# Reading a minibinder's interface with phosphoglycolate phosphatase

The target is phosphoglycolate phosphatase from Gammaproteobacteria, an enzyme that removes phosphate from 2-phosphoglycolate.

Target sequence: MKSNHTDCVLFDLDGTFADTAQDLHYALNLQLERHGREPVSFQQLRPSVSHGSRAMLQVGFGIDPEHPDFSALQKEFLDLYLQNIAQQTKPFEGMLELLDELESLAIRWGIVTNKPARLTDPLMQKLGLQQRASAVISGDTTPYAKPHPEPILQACRESDASPERTLYIGDAQRDIEAGRNAGTRTLIAMFGYLGETDKPETWQADGRIDHPAQILEWL

The starting design, an 87-residue minibinder: ENYELTEDEYEEIKLQRKANRLLSKIGREHNARGFRAEAMDAVFDGDYENASEEERELYEVIKKLPPETVEELRELREEIRRLKARR

In silico complex, binder last:
């Protein structure tokens, strides 16, 4: 089966490509224990995962970036996460089969995440997928982060694909905004880390998927 | 203590992606499947007796390529092997 509309599929990482929340939860609770604090439940943390360490530290410590301890706590959290990188993390169910199908159709695929490269790269390597991706763009790979379109545009260039023939998949509003700004088609990963306050019907995505295999319907 | 990738690991990944991009372009230009860089190993090492369907298809496509393109693939593969051997 040959694609009629799509040369490249790009994914957000957390909550879209890989189910990272368990390892992030473990790292945060390890950090909380070191500071004599009560753990947070997985359910409390899960909706914040796609919004980065800033959101997760707000959940765990009740602090924001203006707090004098924020930078130190952020570094500690990410160091603890890195020390336990990919212990529980796996691609979402159906993702590996999807990647095999994309590759057999000569459709490129890659990652566009706001996660820093020092976390993204070892994660992707441990999953055995780093070299299979046509591009892996991290939050610090370009001067800009999502919702700016540049990370997606860079992934398109590295994948030898035009934005108008690229699908971008994410589970957060900034993903859909970034993809629209880049000129890609966009799909919402409804299996991701959406919280009760998210209103995905307002994000103006081209569609929504409940399982990675449904991406094949959009090629 | 630190799980960061080494310089050789980053270079290996960069070369593998370059090979995958070239193979993907070749597959598209010849109306063939997408090829993975691993398929080059069986083709260039000459182990055809147990070749997969992908490896056999790549071999047939390679026969049709300009010599300079085949040499580019071979050079990428050899440099990847050198980097792996240094680990």
């Amino acid at each position: 089966m040959k694609s009629n509309h799509t040369d490249c599929v790009l994914f957000d990482l957390d909550g879209t490509f890989a189910d990272t929340a368990q390892d992030l939860h473990y790292a945060l609770n390890l950090q909380l224990e070191r500071h004599g604090r009560e753990p947070v439940s997985f359910q409390q943390l899960r909706p914040s995962v796609s919004h980065g360490s800033r959101a997760m530290l707000q959940v765990g410590f009740g602090i924001d970036p203006e707090h004098p301890d924020f930078s130190a706590l952020q570094k500690e959290f990410l160091d603890l996460y890195l020390q336990n990188i990919a212990q529980q993390t796996k691609p979402f169910e159906g993702m590996l089969e999807l990647l095999d199908e994309l590759e057999s159709l000569a459709i490129r695929w890659g990652i566009v995440t706001n996660k820093p490269a020092r976390l993204t790269d070892p994660l992707m390597q441990k999953l055995g997928l780093q070299q299979r991706a046509s591009a892996v763009i991290s939050g610090d790979t370009t001067p800009y982060a999502k919702p700016h379109p540049e990370p997606i545009l860079q992934a398109c260039r590295e994948s030898d694909a035009s934005p108008e023939r690229t699908l971008y998949i994410g589970d957060a509003q900034r993903d859909i905004e970034a993809g629209r700004n880049a000129g890609t088609r966009t799909l919402i990963a409804m299996f991701g880390y959406l919280g009760e306050t998210d209103k995905p019907e307002t994000w103006q995505a081209d569609g929504r998927i409940d399982h990675p295999a449904q991406i094949l319907e959009w090629l | 203590e630190n799980y960061e990738l080494t310089e050789d690991e980053y270079e290996e990944i960069k070369l593998q992606r370059k090979a995958n991009r070239l193979l993907s372009k070749i597959g598209r230009e010849h109306n063939a499947r997408g090829f993975r860089a691993e398929a080059m190993d069986a083709v260039f090492d000459g182990d055809y007796e147990n070749a997969s369907e992908e490896e056999r298809e790549l071999y047939e496509v390679i026969k049709k390529l300009p010599p300079e393109t085949v040499e580019e693939l071979r050079e990428l593969r050899e440099e990847i092997r050198r980097l792996k051997a240094r680990r």

The site is largely polar, comprising the target's Gln130–Ser134 loop, helical residues such as Glu103, Ser104 and Asp121, and strand residues such as Arg108. The binder meets it with its first helix and the loops on either side. Every structure and binding outcome here is computed, not measured. All swaps are in the binder.

## 1. Gln16Val

Q: What does Gln16Val do to binding?

A: It is predicted to strengthen binding greatly. Valine, in the first helix, packs against the target's Gln131 as glutamine did, but now the binder's Glu12 and Ile13 join in, Glu12 with a hydrogen bond. A compact side chain may let its neighbours close in. Although the binder's Arg17 loses packing with Val136 and its Arg28 a salt bridge to Asp160, this mutant becomes the current lead.

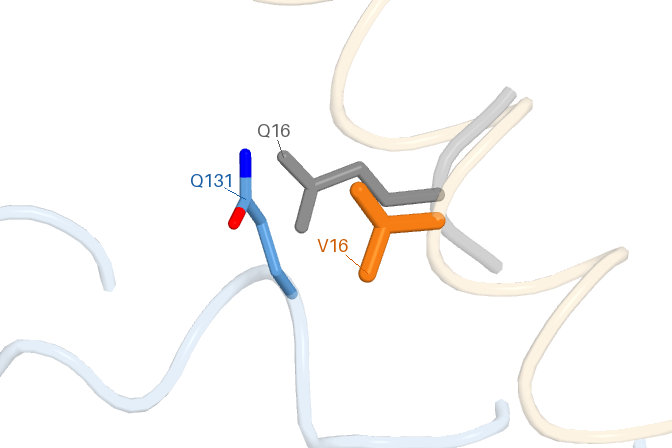
Gln16Val beside Gln131, with the old side chain gray, the new one orange and the target blue. These views use one predicted model apiece and draw its polar contacts as dashes; only those that persist from model to model count as bonds in the text.

## 2. Arg28Met

Q: Does Arg28Met weaken binding?

A: Yes, severely, in the prediction. Arg28, late in the first helix, packs on the target's Ala106 and hydrogen-bonds to its backbone, though near the like-charged Arg108. Methionine removes both the charge and the hydrogen-bond donor, and the mutant finds no reliable pose. We keep the current lead.

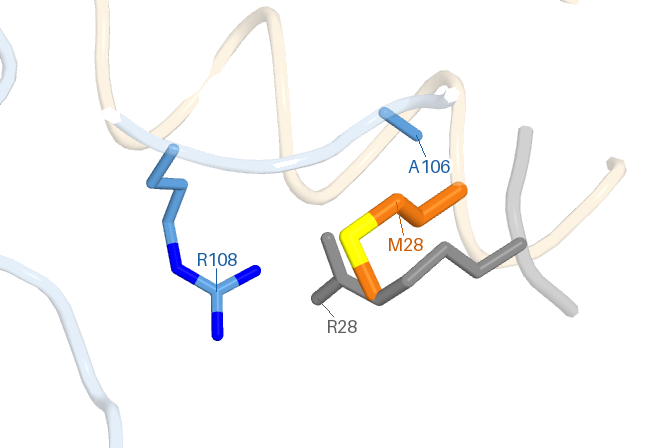
Arg28Met with the target's Ala106 and Arg108.

## 3. Val16Gln/Thr69Glu

Q: For binding to the target, is Val16Gln/Thr69Glu an upgrade or a downgrade?

A: A large predicted downgrade. Gln16 still packs on the target's Gln131, but the binder's Glu12 lets go of it. Position 69, in the fourth helix, has no lasting target contact either way. Undoing the first swap is the likely cause, and neither change is kept.

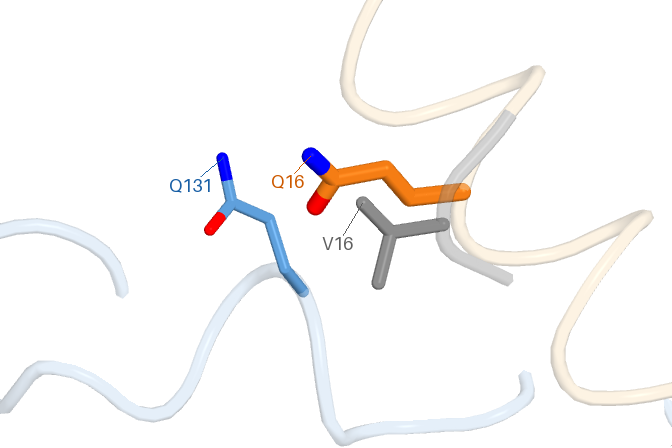
Val16Gln with the target's Gln131.

## 4. Gly27Ala/Arg28Met/Met40Leu

Q: Judge the Gly27Ala/Arg28Met/Met40Leu mutant: does binding drop?

A: No, predicted binding climbs. Met28 packs on the target's Ala106, Ala27 newly grazes it, and the binder's Ser24 gains a hydrogen bond to Arg108. Leu40, in the second helix, stays off the target as methionine did.

Since Arg28Met fared badly alone, its company matters. Alanine may steady the helix better than glycine, letting methionine pack without arginine's charge repulsion, but no swap can claim sole credit. All three enter the current lead.

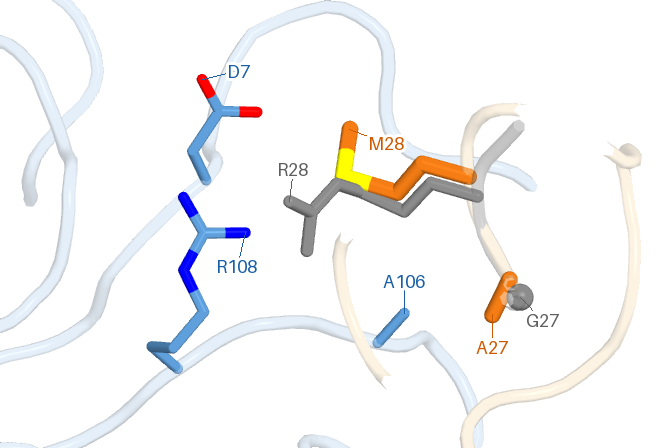
Arg28Met and Gly27Ala with the target's Asp7, Ala106 and Arg108.

## 5. Leu5Ile/Phe35Leu

Q: What does Leu5Ile/Phe35Leu do to binding?

A: It weakens modelled binding sharply. In the opening loop, Leu5 packs on the target's Asp121 and Gln125, whereas isoleucine, branching nearer the backbone, reaches only Asp121. In the loop after the first helix, Leu35 loses phenylalanine's faint touch on Glu103. The binder's Glu12 also stops packing on Gln131. Either swap could be responsible, and both are dropped.

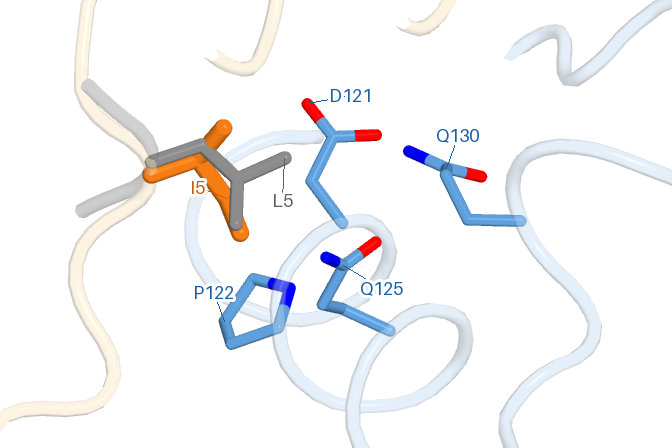
Leu5Ile with the target's Asp121, Pro122, Gln125 and Gln130.

## 6. Asn20Asp

Q: Does Asn20Asp weaken binding?

A: Yes, the prediction is far poorer, with no dependable pose. Asn20, midway along the first helix, only brushes the target's Gln131 and Arg132, so its contacts hardly explain this. Perhaps a charge is costly to shield from water here, even near an arginine. Asparagine stays.

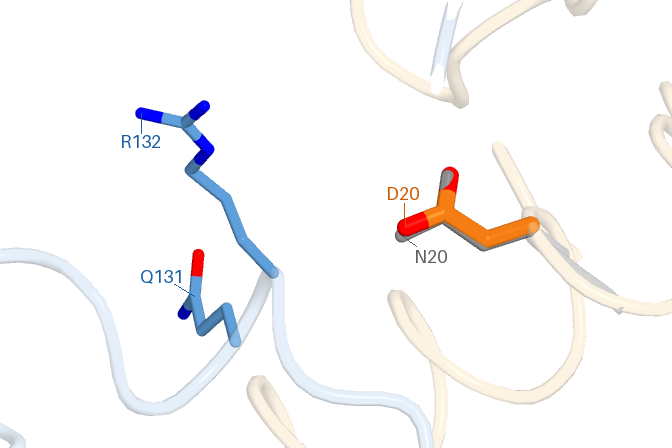
Asn20Asp overlaid on the earlier design's pose, with the target's Gln131 and Arg132.

## 7. Leu5Val/Arg17Gln/Arg33Lys

Q: Is Leu5Val/Arg17Gln/Arg33Lys an upgrade or a downgrade?

A: A steep computed downgrade, with no convincing placement. Arg17, in the first helix, hydrogen-bonds to the target's Gln130 and to the backbone of both Gln130 and Ala133; glutamine probably lacks the reach. Valine also shortens the side chain facing Asp121 and Gln125, while loop residue Arg33 only skims Ser104. The blame cannot be divided, and the current lead stands.

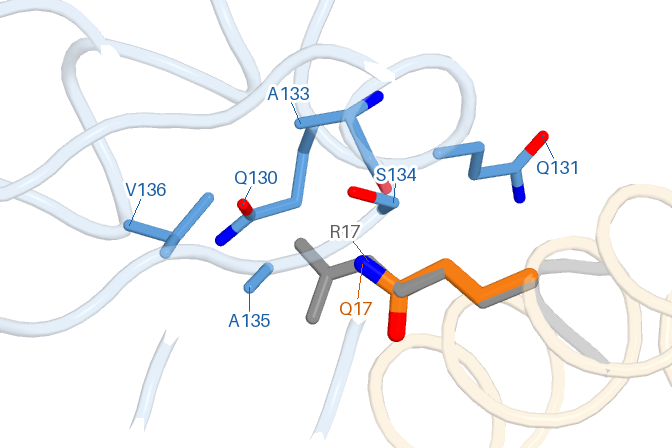
Arg17Gln overlaid on the earlier design's pose, with the target's Gln130 through Val136.

## 8. Arg36Ser

Q: Judge the Arg36Ser mutant: does binding drop?

A: Yes, predicted binding plunges, and the pose becomes uncertain. From its loop, Arg36 forms salt bridges with the target's Asp100 and Glu103. Short, neutral serine cannot replace them, a loss that apparently outweighs any relief from repulsion by the target's Arg132. Arginine stays.

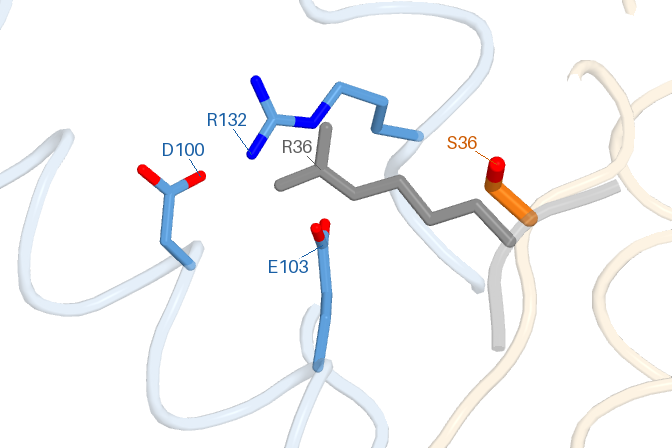
Arg36Ser with the target's Asp100, Glu103 and Arg132.

## 9. Glu12Ser/Arg17Thr

Q: What does Glu12Ser/Arg17Thr do to binding?

A: It is expected to weaken binding badly, and no trustworthy pose emerges. Glu12 holds the target's Gln131, and Arg17 holds Gln130 and Ala133. Both replacements are polar but probably too short to make those hydrogen bonds from the helix. Neither is carried forward.

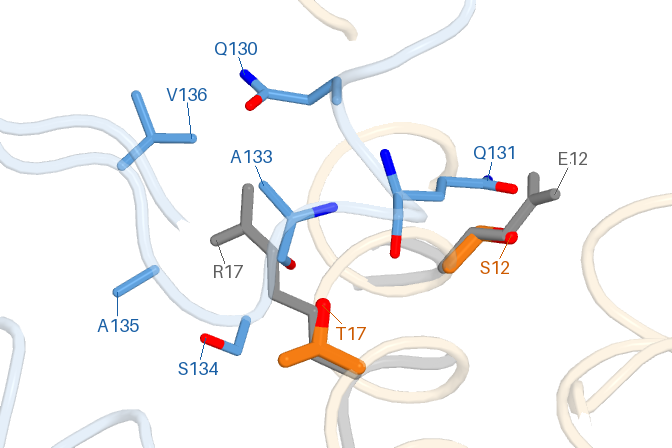
Arg17Thr and Glu12Ser overlaid on the earlier design's pose, with the target's Gln130 through Val136.

## 10. Val16Ile

Q: Does Val16Ile weaken binding?

A: Yes, predicted binding falls, though less steeply than in the other setbacks so far. Isoleucine still packs on the target's Gln131, but the binder's Glu12 loses its hydrogen bond and packing there. Even an extra carbon may crowd this spot, so valine remains.

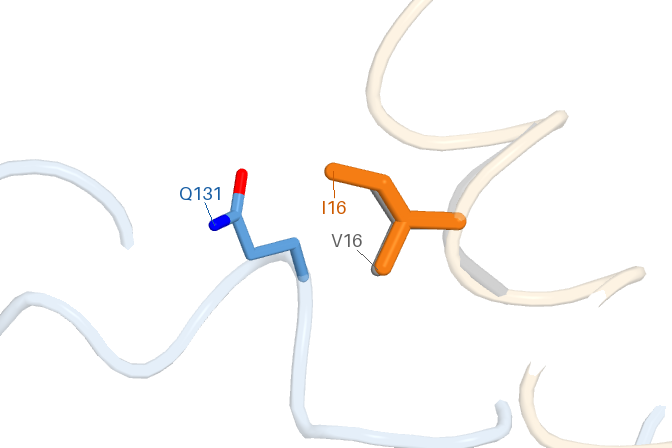
Val16Ile with the target's Gln131.

## 11. Arg33Asp/Arg36Lys

Q: Is Arg33Asp/Arg36Lys an upgrade or a downgrade?

A: A major downgrade in the model, leaving no reliable pose. Lysine keeps the positive charge facing the target's Asp100 and Glu103, but lacks arginine's broad hydrogen-bonding tip. Asp33, replacing a light touch on Ser104, adds negative charge near that acidic patch. Either might hurt, so lysine alone remains untested. The current lead is unchanged.

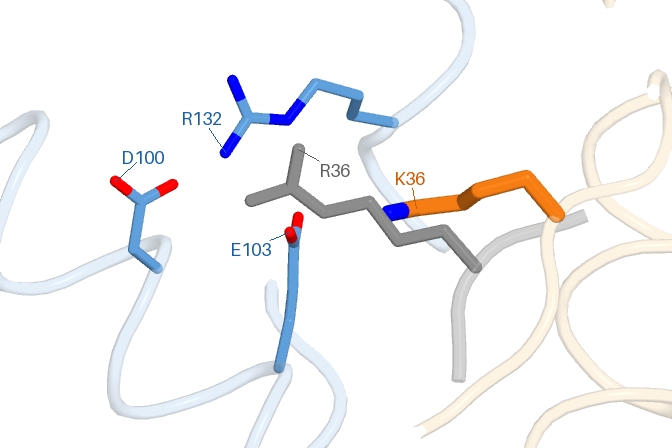
Arg36Lys with the target's Asp100, Glu103 and Arg132.

## 12. Val16Gln/Leu76Ile

Q: Judge the Val16Gln/Leu76Ile mutant: does binding drop?

A: Yes, computed binding drops a long way. Gln16 only grazes the target's Gln131, where valine packed, and new packing by the binder's Arg17 on Ser134 does not compensate. Position 76, in the fourth helix, makes no persistent target contact before or after. Glutamine at 16 again looks the likelier culprit, and both swaps are discarded.

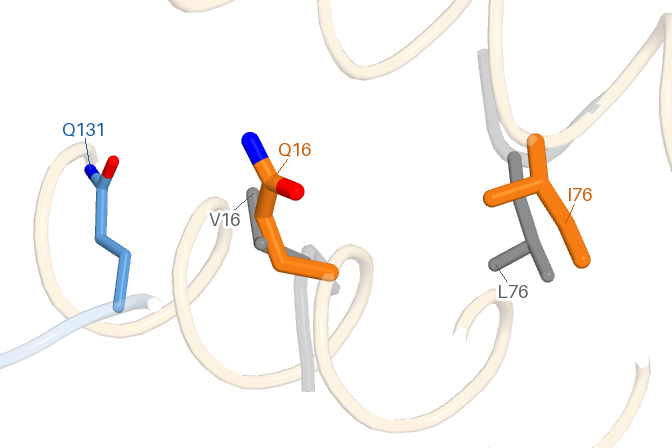
Val16Gln and Leu76Ile, with the target's Gln131.

## 13. Tyr3Trp/Arg21Lys/Arg36Glu

Q: What does Tyr3Trp/Arg21Lys/Arg36Glu do to binding?

A: It greatly weakens predicted binding, and the placement is uncertain. In the current lead, Tyr3 packs on the target's Gln83, Arg21 hydrogen-bonds to the Glu158 backbone, and Arg36 pairs with Asp100 and Glu103. Glutamate facing those acids probably repels them, though bulkier tryptophan or shorter lysine may contribute. None is kept.

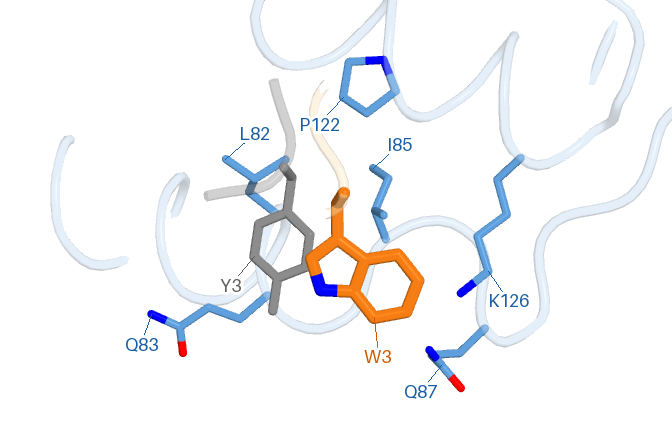
Tyr3Trp overlaid on the earlier design's pose, with target residues including Leu82, Gln83 and Pro122.

## 14. Ile13Thr/Glu54Asp

Q: Does Ile13Thr/Glu54Asp weaken binding?

A: No, it is predicted to strengthen it. Thr13, in the first helix, keeps isoleucine's packing on the target's Gln130 and Gln131, and a smaller, more polar side chain may suit those amides. Position 54, in the third helix, remains off the interface. The binder's Arg36 gains packing on Glu103 and Arg132. Neither swap is tested alone, and both join the current lead.

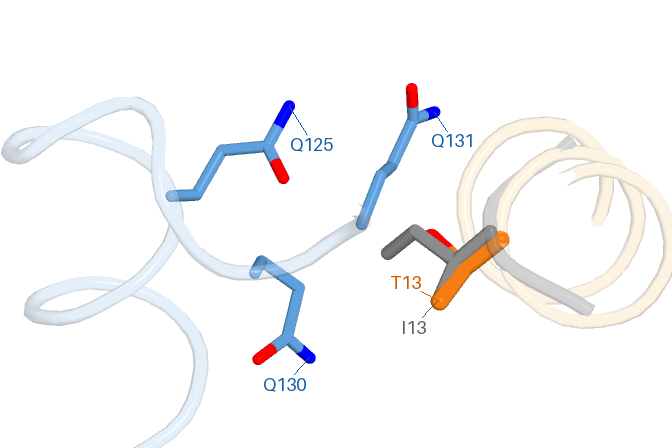
Ile13Thr with the target's Gln125, Gln130 and Gln131.

## 15. Tyr3Arg/Asn31His/Arg36Gln

Q: Is Tyr3Arg/Asn31His/Arg36Gln an upgrade or a downgrade?

A: A heavy predicted downgrade. Tyr3 packs on the target's Leu82 and Gln83 and hydrogen-bonds to the Gln83 backbone; arginine merely brushes Leu82 and Pro122, and the binder's Asn2 takes up Gln83 instead. Loop residue His31 adds a faint touch on the target's Lys2. Gln36 still packs on Glu103 but cannot form the salt bridge. The losses at 3 and 36 are both plausible causes, and the current lead stands.

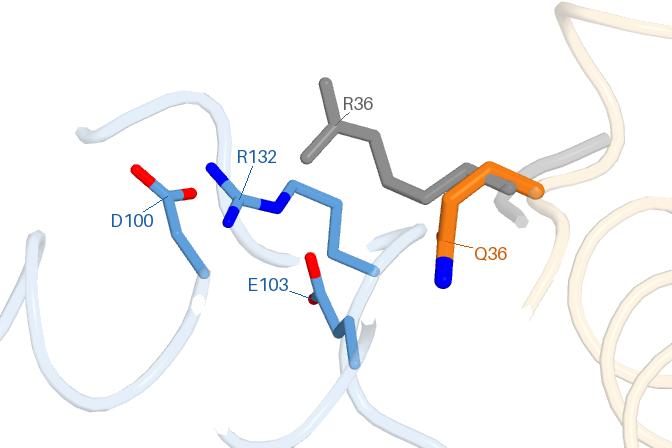
Arg36Gln with the target's Asp100, Glu103 and Arg132.

## What this target wants

The best design overall is mutant 14, carrying Ile13Thr/Gln16Val/Gly27Ala/Arg28Met/Met40Leu/Glu54Asp. Its interface is confidently modelled, and its predicted binding far exceeds the starting design's.

Final sequence: ENYELTEDEYEETKLVRKANRLLSKIAMEHNARGFRAEALDAVFDGDYENASEDERELYEVIKKLPPETVEELRELREEIRRLKARR

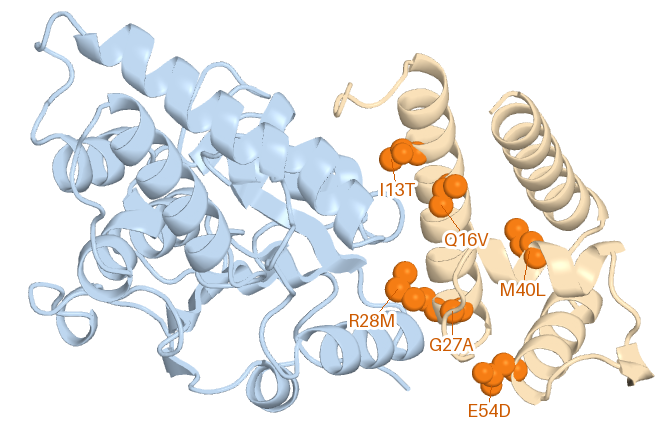
The final complex, with the target pale blue, the binder pale orange and side chains that differ from the start as orange spheres.

Around the target's Gln130–Ser134 loop, the predictions favor compact side chains flanked by long polar ones: the binder's Val16 and Thr13 for packing, Glu12 for hydrogen bonding to Gln131, and Arg17 to reach the loop's backbone.

At one end of the site, they favor the binder's aromatic Tyr3 against Leu82 and Gln83, with Leu5 and Tyr10 against Asp121. At the other, they favor its positively charged Arg36 facing Glu103, supported by Gly34's backbone hydrogen bond to Ser104 and Ser24's bond to Arg108. Nonpolar Met28 suits the target's Ala106, but is favored only alongside Ala27 and Leu40.

The predictions argue against glutamine or isoleucine at binder position 16, aspartate at 20 and serine at 36. Every other mutant replacing Tyr3, Leu5, Glu12, Arg17 or Arg36 also fares much worse, although those swaps come in combinations that leave their individual costs unknown.